Editing a nanobody against a bacterial MEDS domain

The target, a bacterial MEDS domain-containing protein: MHTTRQVTVDLGISDEHVAVSDHVAYFWETEEQFADAVRFLEVGFRGADHGVVFGHPDANAKVLSILKSHGFDHEKLGTDGRLTVLGGKPSGDDMLTEVGGAFQHAIDGGAPLVRLLGNLGWGHRDWPTDLDILEFESKVTGACRSFPCVVVCMYDYTQLSGRIVVHGAYETHPLTVCGNVLRENPHHLAIDTFLAKVEKARAEKVA

The starting nanobody: EVQLVESGGGLVQAGGSLRLSCVASGITISDEMLAWYRQPPGNERDWVATITEDRTFYADSVKGRFTVSRDNAKNTLYLQMNSLEPEDTATYYCWDYNNQIWGQGTLVTVSS

Backbone model:
């Protein structure tokens, strides 16, 4: 069945538009492509949108540095209540609760849309496990439907394992961007189906 | 030229109901993400509700009492406000996300 969606949110990347509550996997391999993804936040800041930078501290610092180099004073945006930076080490459920709280706070403060750019820290030893991050990614798709938001999660597909690209990006994201081309992702799994896979993988690791 | 014109505000007693209208011109309302905001006297503008093509979102303070809807044939956005409280007193604005355009507002006063 083909369903025509109304797409109204400027992604800020190559003139692509998405719908409210969309969850996008953004694949990058060059520093230019990383910087291009940050424009997703910048287009929101030119309006009244709230930005959330969520992820590993090193990646968060890189996003903030790029914003500054592009003329966006992230410190002032933070003190003005326009930007939230998150990056603790919660479980998948704790990560979801933290993000949901930030979204709710921003919307209650008057933001018409929340834009989250995520670099989730796959493979770091002092960080949530890959299974915890997989669980988070799956639940974000469902949780996005409760907020006027768009979530973009970045994947360095030259450094990440094929397992992470398949299960972290393709199986948990309804939409992908690669080479500045936005596509609907037919490999996206229903949340319950994916979560059952995660639970099986946890049981096998223990065994 | 994109314009949004609110109407339907007025004085109403606590517990009463009121329906606000926002008539759009220069855009097709069915293609837009639209919202209602309100500005209580002497306070900052607060988000009330948002409507997209397939979903609605509400501030916690109005859930269950307010309903956002639209009539595509009339190119009009509505806010149905039930069980009104004095705290709902504000100037109500409609907002079009894509064009970043506000209406001029309509005043709602809820008396106790």
């Amino acid at each position: 069945m083909h369903t025509t969606r109304q797409v109204t949110v400027d992604l800020g990347i190559s003139d692509e538009h998405v719908a409210v509550s969309d969850h996008v996997a953004y694949f990058w391999e060059t520093e230019e492509q990383f910087a291009d993804a940050v424009r997703f936040l910048e287009v929101g800041f030119r309006g009244a949108d709230h930005g959330v930078v969520f992820g590993h501290p090193d990646a968060n610092a890189k996003v903030l540095s790029i914003l500054k180099s592009h003329g966006f004073d992230h410190e002032k945006l933070g003190t003005d209540g326009r930007l939230t930076v998150l990056g603790g080490k919660p479980s998948g459920d704790d990560m979801l609760t933290e993000v949901g709280g930030a979204f709710q706070h921003a919307i209650d403060g008057g933001a018409p849309l929340v834009r989250l750019l995520g670099n989730l820290g796959w493979g770091h030893r002092d960080w949530p496990t890959d299974l915890d991050i997989l669980e988070f990614e799956s639940k974000v798709t469902g949780a996005c439907r409760s907020f006027p938001c768009v979530v973009v999660c970045m994947y360095d597909y030259t450094q990440l394992s094929g397992r992470i690209v398949v299960h972290g990006a393709y199986e948990t994201h309804p939409l992908t961007v690669c080479g500045n081309v936005l596509r609907e992702n037919p490999h996206h799994l229903a949340i319950d189906t994916f979560l059952a896979k995660v639970e099986k993988a946890r049981a096998e690791k223990v065994a | 030229e994109v314009q949004l014109v609110e109407s339907g505000g007025g004085l109403v007693q606590a517990g009463g109901s009121l329906r606000l209208s926002c008539v759009a011109s220069g855009i097709t309302i069915s293609d837009e993400m639209l919202a209602w905001y309100r500005q209580p006297p002497g306070n900052e503008r607060d988000w009330v509700a948002t409507i997209t093509e397939d979903r609605t979102f509400y501030a916690d303070s109005v859930k269950g009492r307010f309903t956002v809807s639209r009539d595509n044939a009339k190119n009009t956005l509505y806010l149905q406000m039930n069980s009104l409280e004095p705290e709902d007193t504000a100037t109500y604005y409609c907002w079009d996300y894509n064009n970043q355009i506000w209406g001029q507002g309509t005043l709602v006063t809820v008396s106790s």

The site is mostly loops, including target residues Q6 to V9, V18 to S21, G47 to D49, G110 to P112, F147 and P148. Strands add L113 and R115, and helices add I107, R145 and S146. Numbering runs sequentially along each chain, without an antibody scheme.

Every structure and binding effect here is a computed prediction, not a measurement. Each mutant edits the current lead, initially the starting nanobody, and is compared with it.

Q: What does T52V do in CDR2?

A: It brings a large predicted gain and becomes the current lead. Threonine rests against target V20, while valine touches target T8 too. Binder E53 gains packing and a hydrogen bond with that T8, and binder S30 a backbone hydrogen bond to target Q6. Swapping a hydroxyl for a methyl probably suits this partly nonpolar spot and helps the neighbours settle.

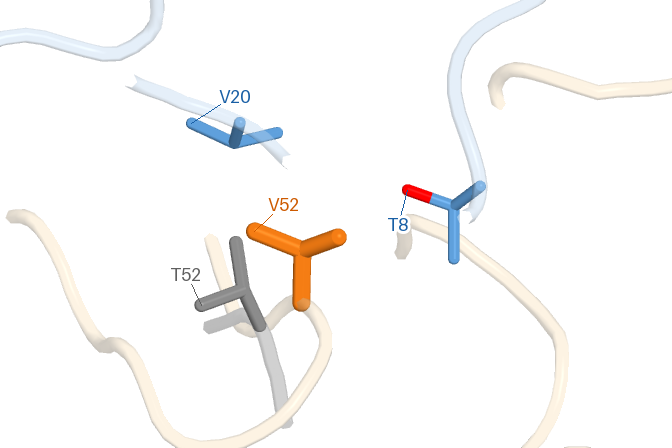
T52V beside target T8 and V20, with the old side chain gray, the new one orange and target residues blue. These views use one predicted model apiece and draw its polar contacts as dashes; the discussion ignores those that don't recur across predictions.

Q: How does R55N, also in CDR2, fare?

A: It is predicted to bind far worse. Arginine lies along target R145, hydrogen bonding to its backbone and to target S21. Asparagine may be too short to reach them, and the mutant has no reliable docking arrangement.

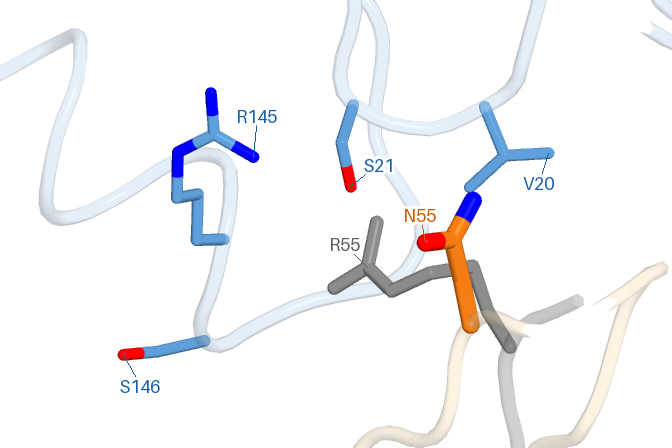
R55N with target V20, S21, R145 and S146.

Q: What about R55K?

A: This is a better predicted binder and the new lead. Lysine gives up arginine's hydrogen bonds and only grazes target A19, V20 and S21, so the contacts do not explain the gain. It does keep the length and positive charge that asparagine lacks.

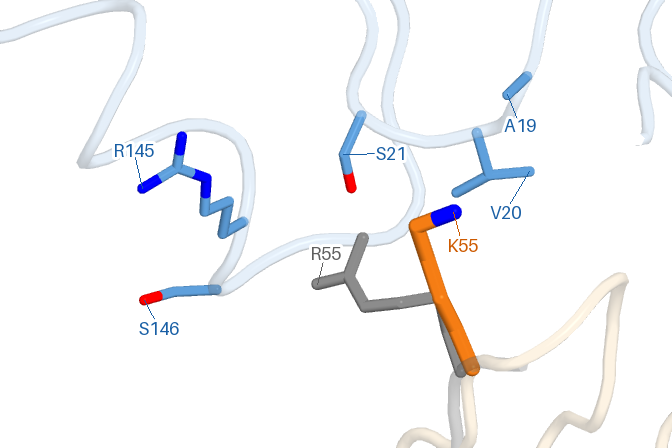
R55K with target A19, V20, S21, R145 and S146.

Q: What happens with S30E, E32S and M33F together in CDR1?

A: The mutant is predicted to bind better, and all three edits carry forward. Where methionine only brushes the target, phenylalanine sits against target V20 and L113, a natural hydrophobic match. Binder E53 also gains contact with that V20. Position 30 keeps its backbone hydrogen bond to target Q6, and position 32 has no consistent contact before or after. The ring is a plausible contributor, but no edit is tested alone.

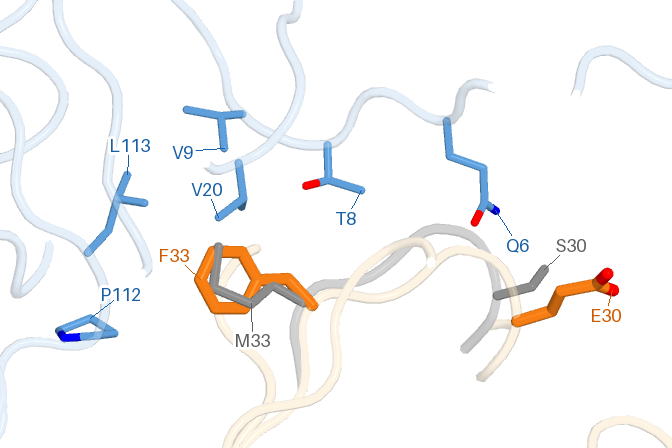
M33F and S30E with target Q6, T8, V9, V20, P112 and L113.

Q: What does E53R do in CDR2?

A: The result is a large predicted loss. Glutamate nestles among target Q6, T8, A19 and V20, hydrogen bonding to the T8 side chain and the backbones of T8 and V20. Arginine is bulkier and donates hydrogen bonds where glutamate accepts them, which may be why the mutant cannot be placed with confidence.

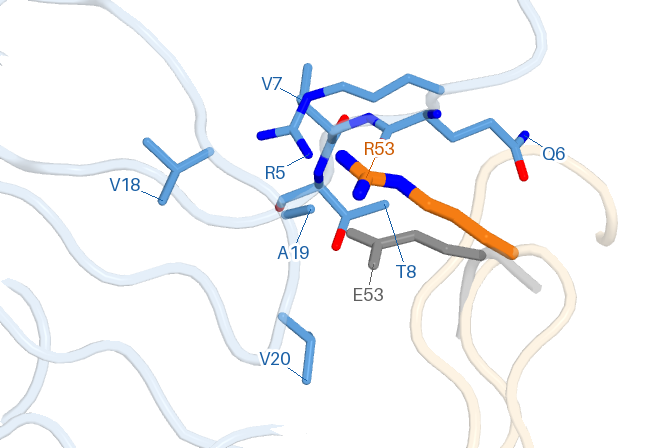
E53R overlaid on the earlier pose, with target Q6, T8, A19 and V20.

Q: How does Y97F fare in CDR3?

A: It is a much poorer predicted binder. Tyrosine hydrogen bonds to target D49 and R115 while lying against D49, P112 and L113. Without the hydroxyl, the nanobody docks differently, with the ring against target L96, G100, A143 and F147. Those polar links appear to help fix the original orientation.

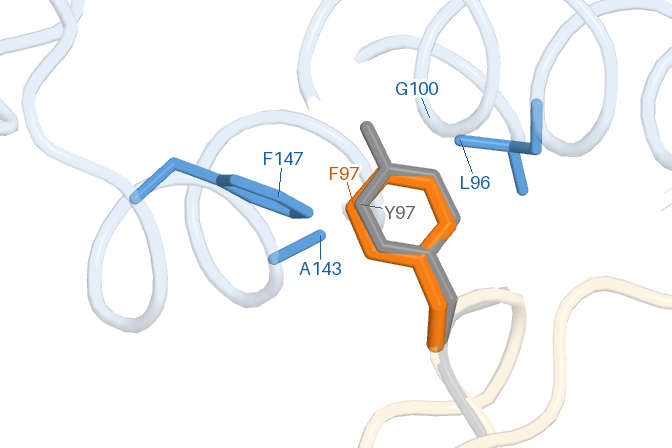
Y97F with target L96, G100, A143 and F147, the old binder overlaid on the new pose.

Q: What comes of V52P in CDR2?

A: It is predicted to bind worse. Proline keeps valine's contact with target V20 but loses target T8, and the loss comes even though binder F33 now reaches target T8 and V9. Being nonpolar seems insufficient here without valine's shape.

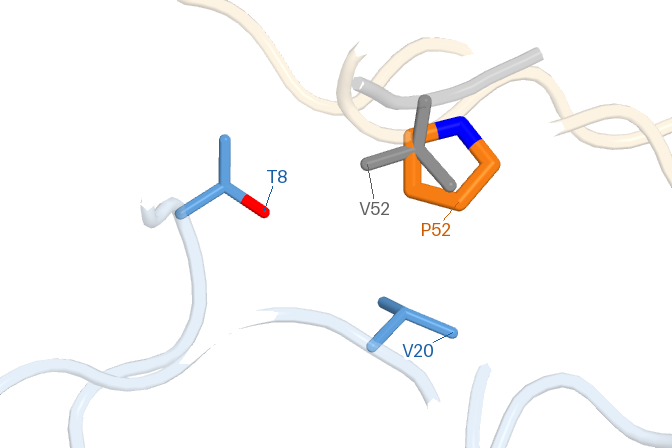
V52P with target T8 and V20.

Q: What if D31E, E53N and N98K are combined, one in each CDR?

A: They give a large predicted loss. In the lead, D31 hydrogen bonds to target Q6, N98 to the backbone of target T8, and E53 to target T8 and V20. The mutant has no trustworthy pose. Every edit alters the reach of a polar group near the same target loop, so the cause cannot be singled out.

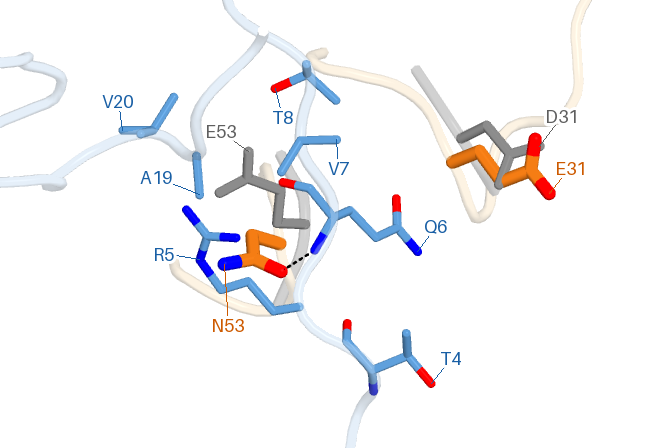
E53N and D31E with target Q6, T8, A19 and V20.

Q: And E53I in CDR2, with W95I and N98Q in CDR3?

A: This mutant is predicted to bind much worse, and its placement is uncertain. Isoleucine cannot make E53's side-chain hydrogen bonds, position 95 loses the broad ring that covers target P112, and glutamine may overshoot N98's link to the target T8 backbone. Any of these could matter.

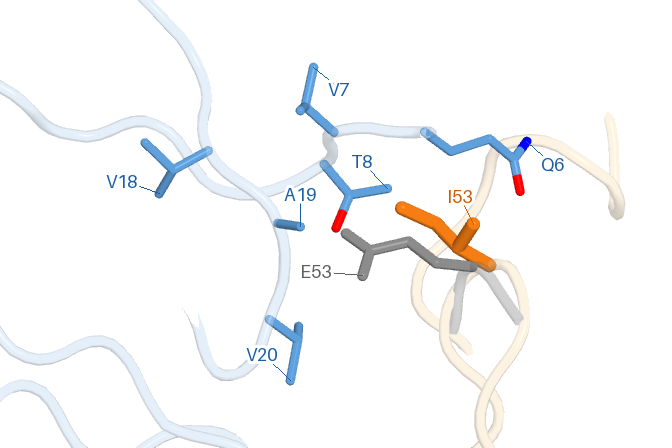
E53I overlaid on the earlier pose, with target Q6, T8, A19 and V20.

Q: What does V52T do with the other accepted edits in place?

A: It causes a large predicted loss. Threonine touches target V20 but not T8. Binder E53 loses its hydrogen bonds to that T8, and binder E30 its backbone bond to target Q6. New contacts from binder D31 and F33 do not compensate. This mirrors the T52V result, suggesting that valine supports its neighbours' bonds.

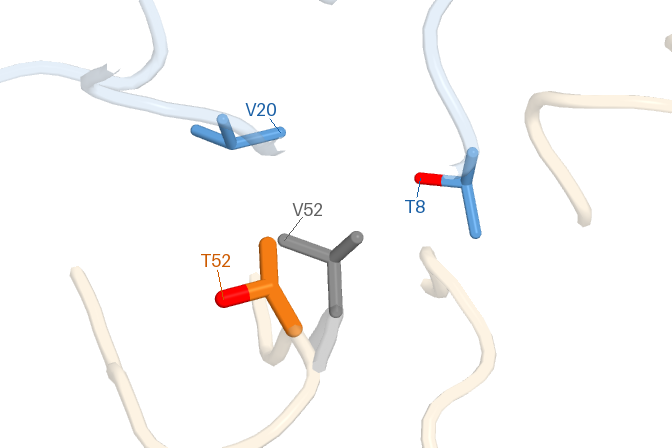
V52T with target T8 and V20.

Q: How does E53D fare in CDR2?

A: It is a far poorer predicted binder. Aspartate still touches target Q6 and A19 and hydrogen bonds to the target V20 backbone, but loses all of glutamate's contact with target T8. The charge is unchanged, so reach is the likely difference.

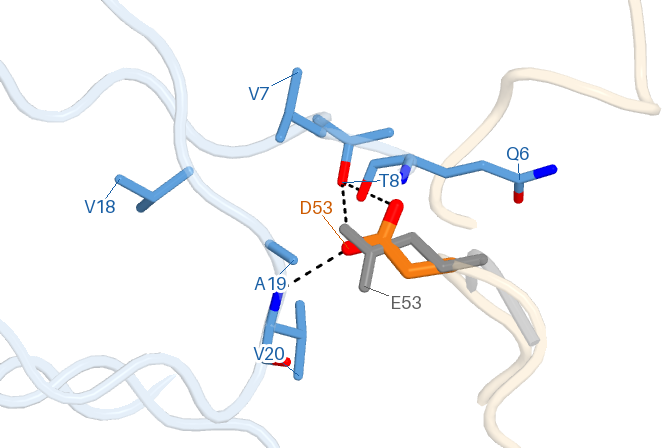
E53D with target Q6, T8, A19 and V20.

Q: What about Y97E in CDR3?

A: A large predicted loss follows, with no dependable pose. Glutamate could in principle pair with target R115, but it would also bring negative charge near target D49 and remove the ring lying against target P112 and L113.

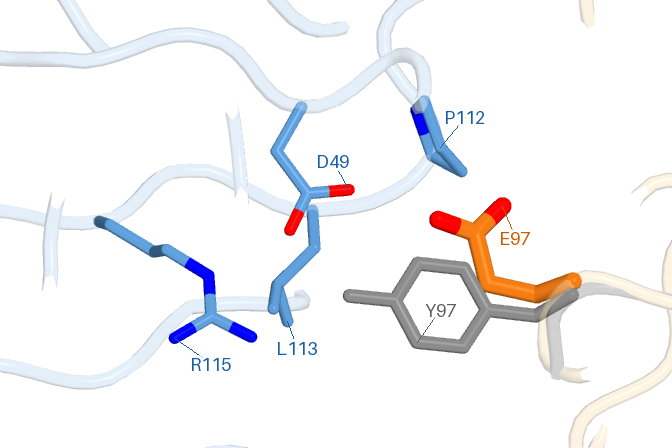
Y97E overlaid on the earlier pose, with target D49, P112, L113 and R115.

Q: What do D31L and F33Y in CDR1 do alongside D54L in CDR2?

A: Together they are predicted to bind far worse. L31 gives up aspartate's hydrogen bond to target Q6 and only skims Q6 and T8, while L54 loses a faint touch on that Q6. Y33 stays against target V20 and L113 and adds a hydrogen bond to the target P112 backbone. Binder K55 gains one to the target V20 backbone, but binder Y97 loses its bond to target R115. The lost bonds may outweigh the new ones, though the edits cannot be judged separately.

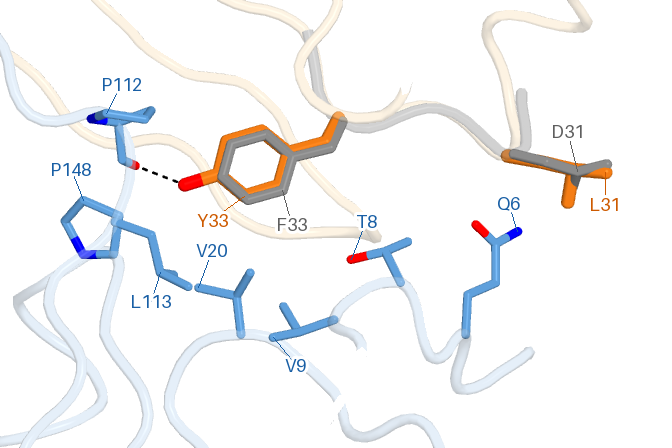
F33Y and D31L with target Q6, T8, V20, P112 and L113.

Q: How does Y97V fare in CDR3?

A: It is a much poorer predicted binder, with no convincing placement. Valine is hydrophobic, but probably too short to cover target P112 and L113, and it has no hydroxyl for target D49 and R115.

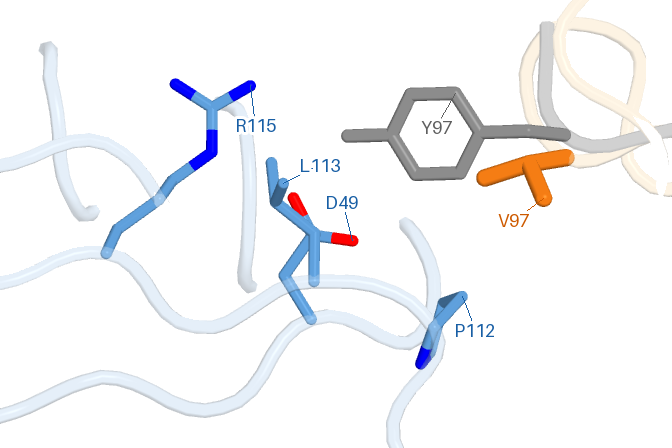
Y97V overlaid on the earlier pose, with target D49, P112, L113 and R115.

Q: What happens with D31N, K55R and Y97R, spread across the CDRs?

A: The combination brings a large predicted loss and an unresolved pose. It removes the charge from D31, which bonds to target Q6, undoes the R55K edit, and replaces tyrosine with a positive group near target R115. Other position 97 mutants make Y97R a suspect, but it is not isolated here.

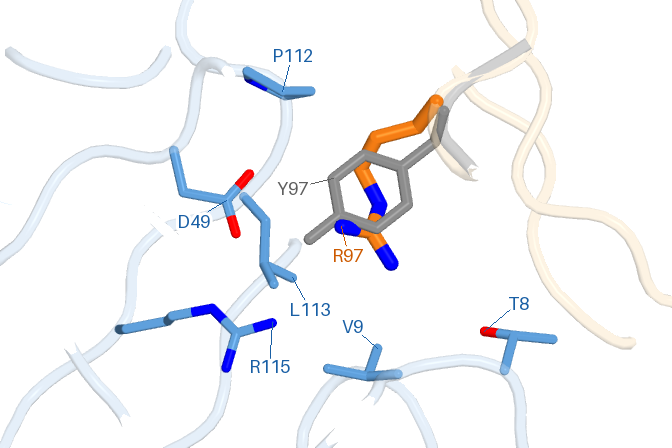
Y97R overlaid on the earlier pose, with target D49, P112, L113 and R115.

Q: What about F33M in CDR1, with V52T and K55R in CDR2?

A: Restoring these starting residues is predicted to make binding far worse. M33 and T52 keep target V20 but lose target L113 and T8, respectively. R55 hydrogen bonds to target S21 and the V20 backbone, yet sits near the like-charged target R145. Binder E53 trades its hydrogen bonds to target T8 for one to the target Q6 backbone, and binder E30 loses its bond to that Q6. V52T alone gives a large loss, so the other edits' shares are unclear.

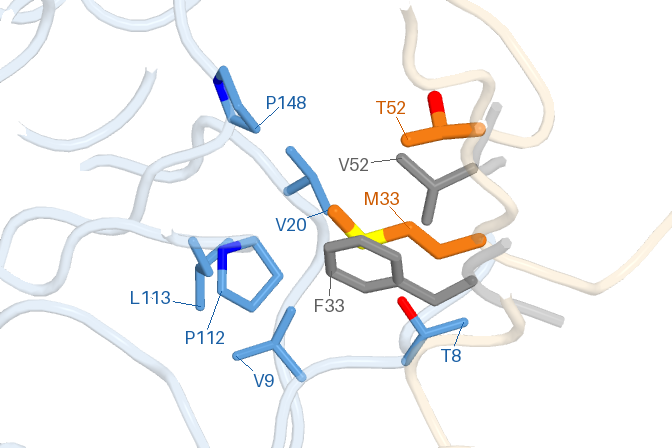
F33M and V52T with target T8, V20, P112 and L113.

The best design overall carries S30E, E32S, M33F, T52V and R55K. It is predicted to bind far better than the start, with a confidently modelled interface.

Its sequence: EVQLVESGGGLVQAGGSLRLSCVASGITIEDSFLAWYRQPPGNERDWVATIVEDKTFYADSVKGRFTVSRDNAKNTLYLQMNSLEPEDTATYYCWDYNNQIWGQGTLVTVSS

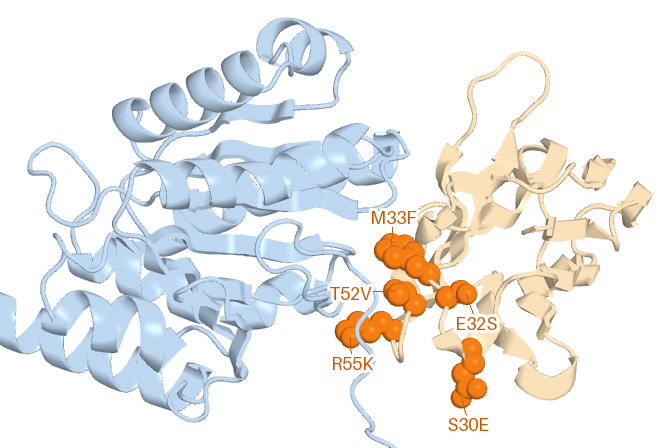
The final complex, with the target pale blue, the binder pale orange and side chains that differ from the start as orange spheres.

For this target, the predictions favor valine at binder position 52, against target T8 and V20, and glutamate at 53, long enough to hydrogen bond with both. They favor tyrosine at 97, with its ring against target P112 and L113 and its hydroxyl serving target D49 and R115. Lysine is preferred at 55, for reasons the contacts leave open.

Phenylalanine at 33 and the polar D31 and N98 fit the modelled interface, but are tested only in combinations, as is W95 over target P112. Binder Y37, W47 and F57 are never edited, and meet target G110, I107 and the patch around F147, respectively.

The predictions argue against threonine or proline at 52, a shorter or oppositely charged residue at 53, asparagine at 55, and replacements at 97 that give up the ring or its hydroxyl.